Engineer: The target is glutaredoxin: MTDVEIYVKSFCPYCVRARRLLEEKRVSFVEYPVDADPAKRQEMIQRAKGRTTVPQIFIGGHHVGGCDDLHALERAGELDALLAA

The starting binder is a nanobody: QVQLVESGGGLVQPGGSLRLSCVASGFTFSSRYYTEEGWFRQAPGKEREGLSRIDSSSRGITSYSDSVKGRFTISRDNAKNTVYLQMNSLKPEDTAVYYCARLELDTLTDEVSFYWGQGTQVTVSS

Computed backbone of the complex, before any changes:
């Protein structure tokens, strides 16, 4: 089972869209809210190599990027294989 | 058209409690929408601060800001289309106008809508 992590904040449309795609894939994922946790925000920025926006998605420890990046993988037919690896 | 109505604000002594309610109406009940509801507040001269949220999924995931964690509790009654904020151990610093908010994602059109209530005043003073 591949670990999926997503950094999010409240009332974030892109975060909702990314979460919905992951839920449609029926995968388990861990959400890290960054608007209530400054330490988690710094963790996200470090792992995302300086990116400060949400969402930031990691699959199996690999940085996928944000919502658009996640949907690009789905459009390319690559997301299912990544989730299964 | 979604409308949000807050109630339950008022004047309370330090250490006291209040329960805010946010009743939502004017929406179609269906799996077509993903939603979040939450509470914000704004004190004079300060930026609006997010306090808590709850989503509409069966999991009902909640989160809290550090300023209210442990003192405030968000909950939802789906039968009444109402979201609550239980505020305990109130401090003068909690004095503000409190707003409920709702985010809707229409999964058919991918459109996002934000709705805000008019706000309810909470004053914590001896």

Which site are we looking at?

Analyst: It spans target loop residues S10, F11, C12, D35 and A36, and helical residues P13, Y14, V16, R17, R20 and P38. All structures and outcomes here are computed, not measured. Numbering is sequential along each chain, not by an antibody scheme.

Engineer: What is the expected effect of the binder substitutions R53S+D110W, in CDR2 and CDR3 respectively?

Analyst: They are expected to enhance binding. The start has no reliable docking position. Now S53 hydrogen-bonds to target S10 and touches F11, while W110 lies against target R17 and R20. This variant cannot separate their contributions. It becomes the parent sequence, the best so far and the basis for comparison.

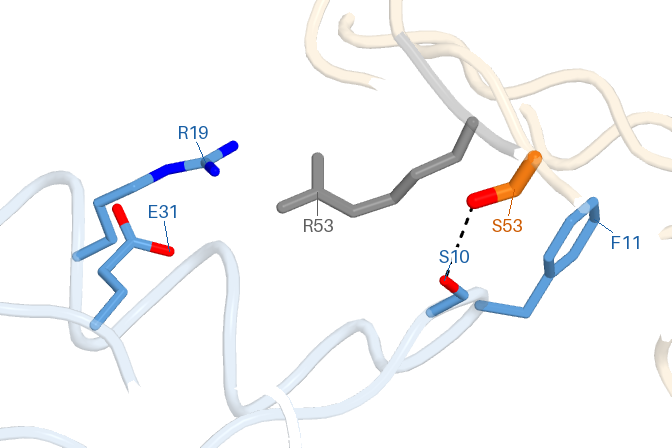
R53S with target S10, F11, R19 and E31, showing the old side chain in gray, the new in orange and target residues in blue. Only one of the repeated predictions is pictured each time, with dashes for its possible hydrogen bonds; only those that persist from model to model count as bonds in the text.

Engineer: Would F114A, in CDR3, bind any differently from the parent sequence?

Analyst: Yes, more weakly, by prediction. F114 rests against target F11, and with alanine the binder cannot be placed reliably. That aromatic pairing probably helps seat it.

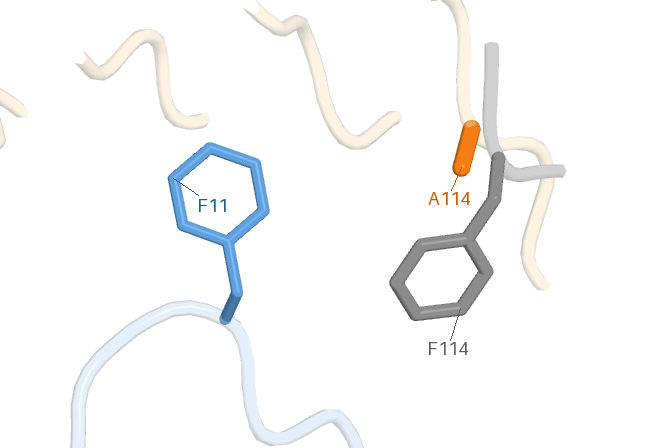
F114A beside target F11.

Engineer: Does V112Y, in CDR3, weaken the interaction?

Analyst: No, the predicted interaction tightens greatly, and this becomes the parent sequence. Both side chains meet target P13, but aromatic rings stack well on proline, which may explain the gain.

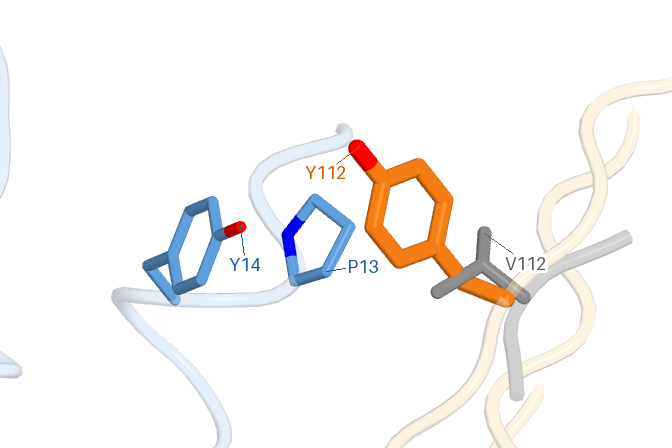
V112Y beside target P13 and Y14.

Engineer: What should W110H do to binding?

Analyst: It is expected to diminish binding sharply. Histidine keeps contact with target R17 and adds a hydrogen bond there, but misses target R20. Binder L105 also leaves target P13. Tryptophan's broader ring probably suits the two arginines better.

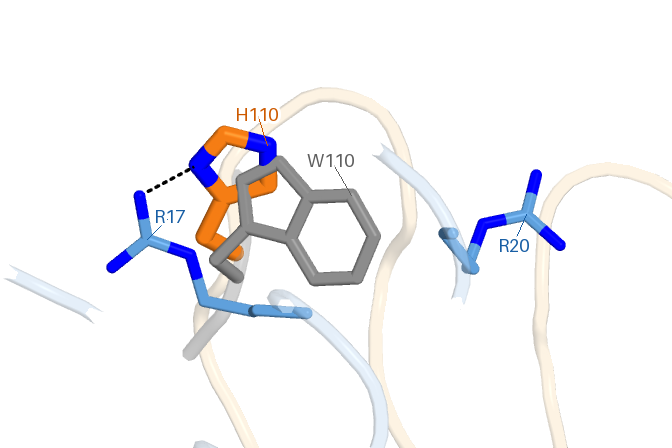
W110H beside target R17 and R20.

Engineer: Would reverting position 53, with S53R, change binding?

Analyst: No, predicted binding is essentially the same, and S53 stays. Arginine still touches target S10 and F11, although S10 loses its hydrogen bonds from binder S53 and S63 and its contact with binder E36. This suggests that D110W drove the earlier paired gain.

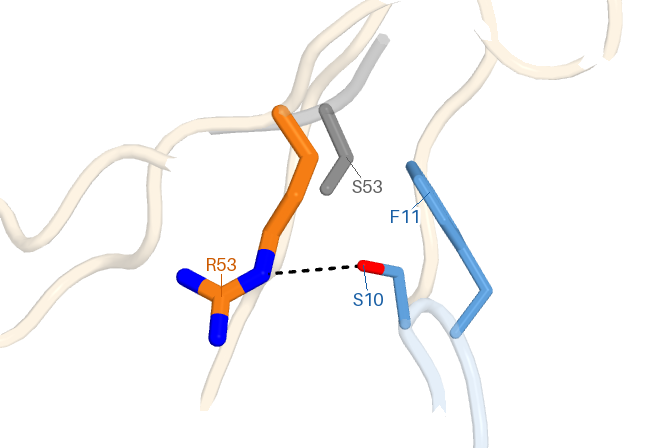
S53R beside target S10 and F11.

Engineer: Does E37T+W110D weaken the interaction?

Analyst: Yes, the modelled interaction weakens. Position 37, in CDR1, only grazes target F11 either way. D110 forms a salt bridge with target R17 but gives up R20, and binder L105 loses target P13. The contacts point toward position 110 without isolating it.

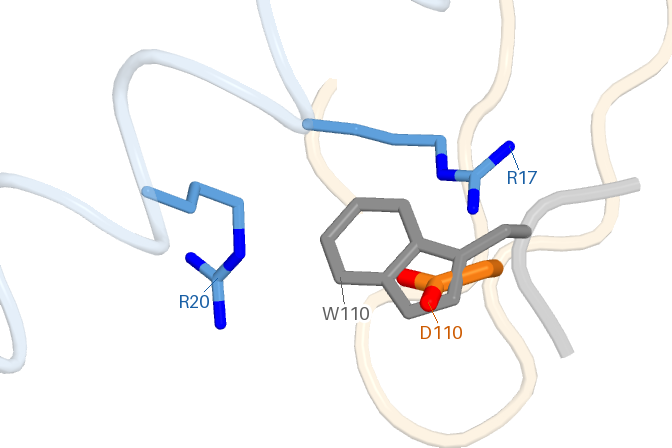
W110D beside target R17 and R20.

Engineer: What effect is expected from S53Y+Y112S?

Analyst: Binding is expected to diminish. Y53 touches target S10 and F11 without serine's hydrogen bond, and S112 still meets target P13. Binder E36 and S63 lose contacts with target S10, and binder L103 with target P13. Either substitution could be responsible.

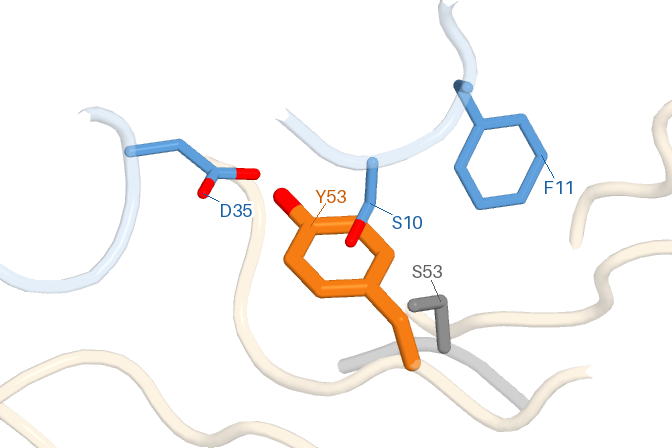
S53Y beside target S10, F11 and D35.

Engineer: Would S53I+W110R bind differently from the parent sequence?

Analyst: Yes, far more weakly in the prediction, with no dependable bound arrangement. Arginine at 110 might repel target R17 and R20, where tryptophan lies, and isoleucine cannot make serine's hydrogen bond to target S10. Their shares of the loss are unknown.

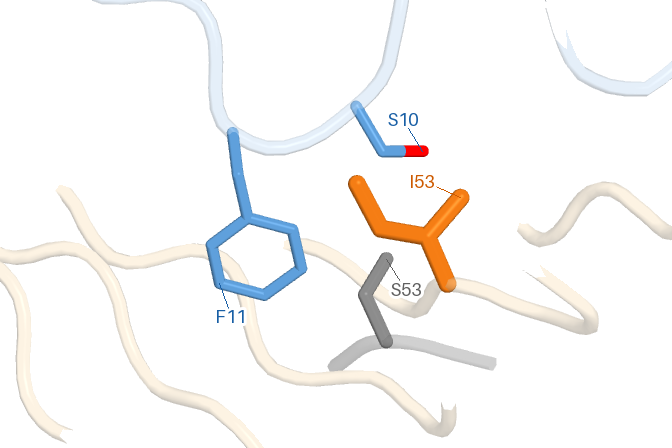
S53I beside target S10 and F11.

Engineer: Does T107E, in CDR3, loosen the interaction?

Analyst: No, it is predicted to tighten, and E107 joins the parent sequence. Threonine hardly reaches target R20, whereas the longer, negative glutamate lies against it and forms a salt bridge, the likely source of the gain. Binder framework residues also engage: D66 meets target P38, and K69 hydrogen-bonds to the backbone of target A36.

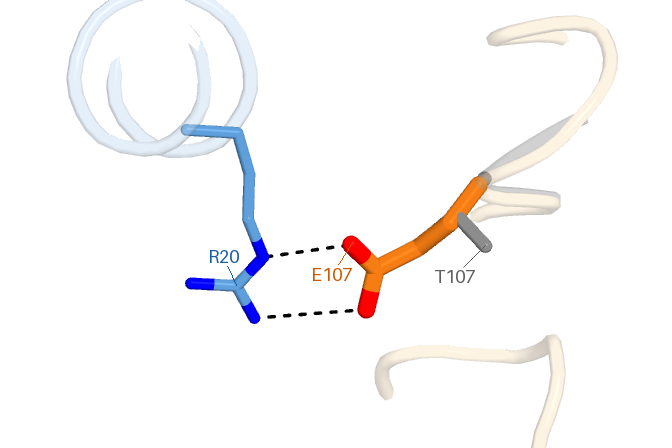
T107E beside target R20.

Engineer: How is Y34L, in CDR1, expected to affect binding?

Analyst: It is expected to reduce binding greatly. Leucine keeps tyrosine's contact with target V16 and adds R20, while CDR2 gains polar contacts with target R19, E23 and V27. However, binder S53, D66 and K69 lose target F11, P38 and A36, respectively. Tyrosine may hold the binder in a more favorable orientation.

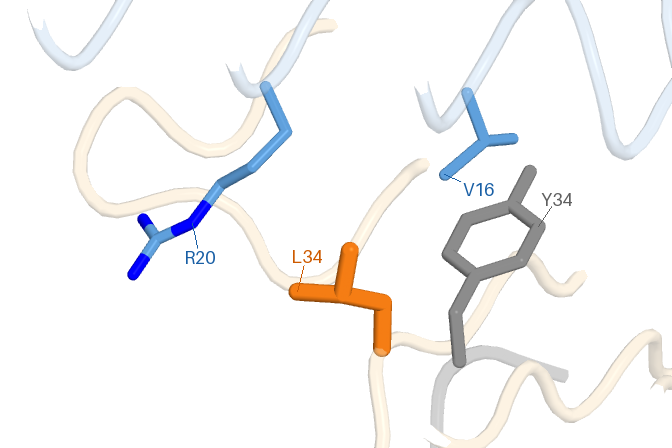
Y34L beside target V16 and R20.

Engineer: Would W110D alone make any difference?

Analyst: Yes, computed binding is much weaker. Aspartate again forms a salt bridge with target R17 and loses R20. Complementary charge apparently cannot replace a broad aromatic surface against both arginines.

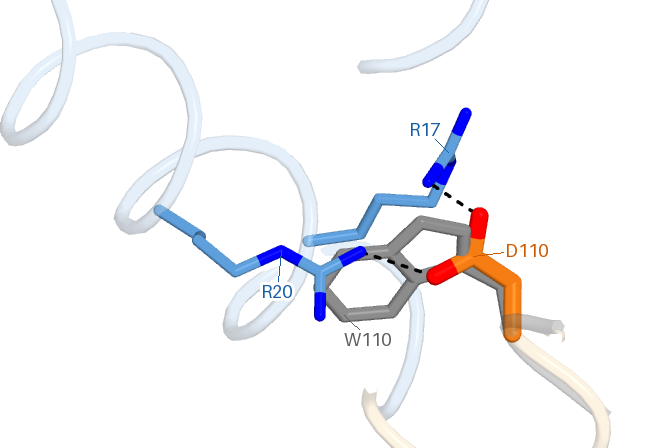
W110D with target R17 and R20.

Engineer: Does G38P+F114T weaken the interaction?

Analyst: Yes, severely, according to the prediction, and no trustworthy placement emerges. In the parent sequence, G38 in CDR1 skims target F11, while F114 covers target F11 and P13. Proline could distort the backbone and threonine removes a ring, so either or both may matter.

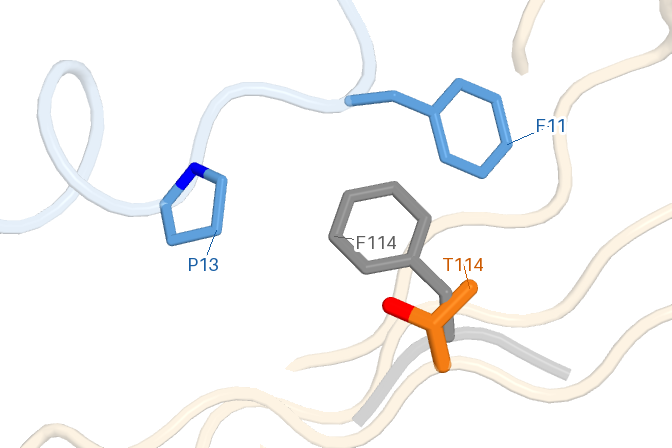
F114T with target F11 and P13, the variant overlaid on the earlier design's pose.

Engineer: What is the expected effect of S53I+E107A?

Analyst: A large drop in binding is expected. The binder docks differently, with I53 against target F11 and P13 and no longer hydrogen-bonded to S10. Position 107 trades its salt bridge with target R20 for a backbone hydrogen bond to target R75. Neither substitution can be blamed separately.

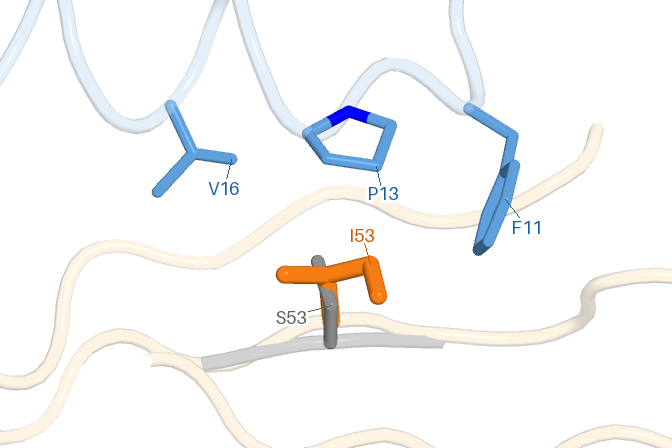
S53I with target F11, P13 and V16, the old binder overlaid on the new pose.

Engineer: Would G38I leave binding any different?

Analyst: Yes, it is predicted to be far weaker. Isoleucine presses on target F11, which glycine only brushes, and the binder shifts. Binder E36 leaves target S10 and F11 for V16 and R19, while binder Y34 reaches target R20. The added bulk probably takes space that target F11 needs.

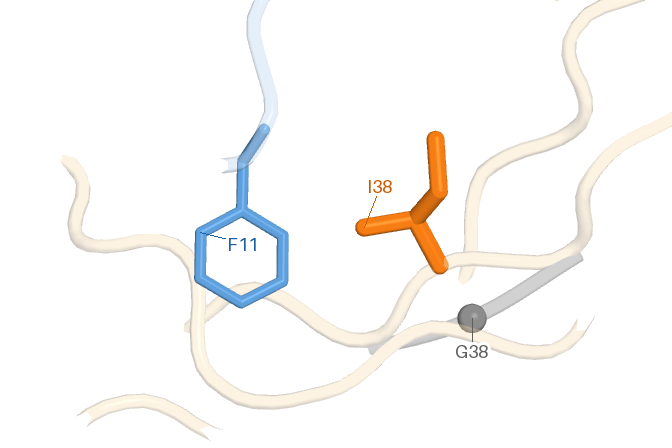
G38I with target F11, the old binder overlaid on the new pose.

Engineer: Does Y112Q weaken the interaction?

Analyst: Yes, the modelled interaction weakens greatly. Glutamine still touches target P13, so the contacts alone don't explain it. A preference for a ring against proline would fit this and the valine and serine results.

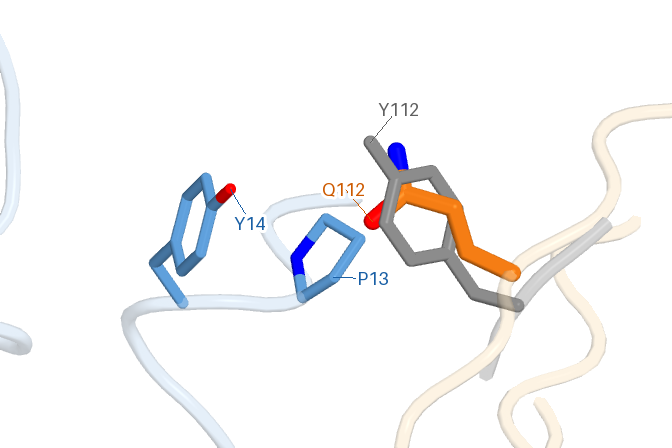
Y112Q beside target P13 and Y14.

Engineer: What should E36S+E107Q do to binding?

Analyst: It is expected to diminish binding steeply. E36, in CDR1, contacts target S10 and F11 and hydrogen-bonds to the F11 backbone, while the shorter serine scarcely reaches F11. Neutral Q107 loses the salt bridge and only grazes target R20. Binder D66 and K69 also lose target P38 and A36. Both glutamates plausibly contribute, in unknown proportions.

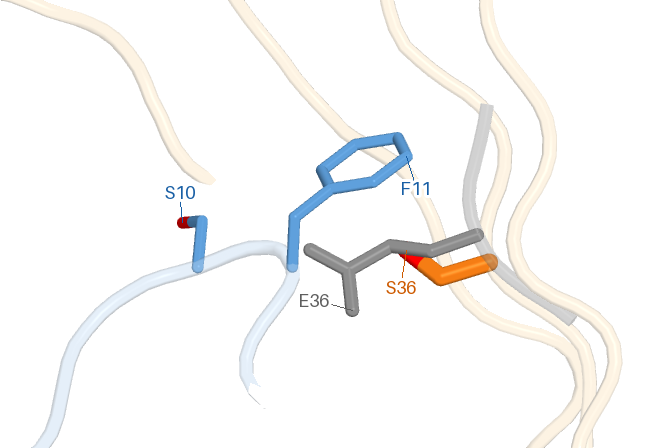
E36S beside target S10 and F11.

Engineer: Which variant ranks best overall?

Analyst: The one carrying R53S+T107E+D110W+V112Y. It is predicted to bind far better than the start, with a confidently modelled interface. Its sequence is: QVQLVESGGGLVQPGGSLRLSCVASGFTFSSRYYTEEGWFRQAPGKEREGLSSIDSSSRGITSYSDSVKGRFTISRDNAKNTVYLQMNSLKPEDTAVYYCARLELDELTWEYSFYWGQGTQVTVSS

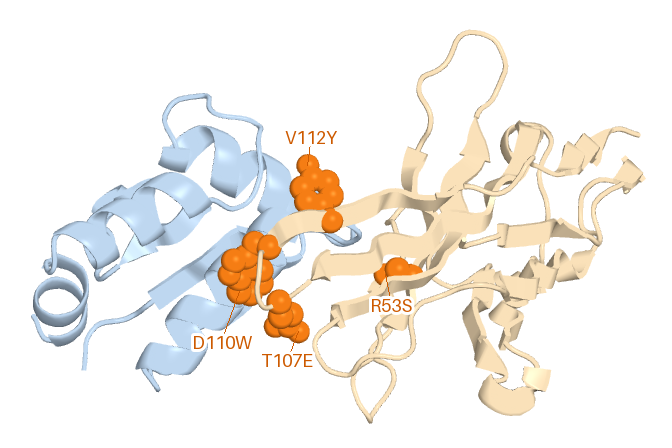
The whole final complex, with the target pale blue, the binder pale orange and side chains that differ from the start as orange spheres.

Engineer: What does this target want from a binder?

Analyst: The predictions favor aromatic and nonpolar cover for target F11, P13 and V16, supplied by binder F114, Y112 and Y34, alongside F40, A101, L103 and L105. They favor tryptophan at binder position 110 across target R17 and R20, and glutamate at 107 to pair with target R20. Near target F11, they favor glycine at binder position 38 and probably glutamate at 36, although that residue never changes alone. Binder position 53 accepts serine or arginine about equally.

They disfavor replacing the large rings at binder positions 34, 110, 112 and 114, even for a new hydrogen bond or salt bridge, as well as crowding position 38 or removing the negative charge at 107.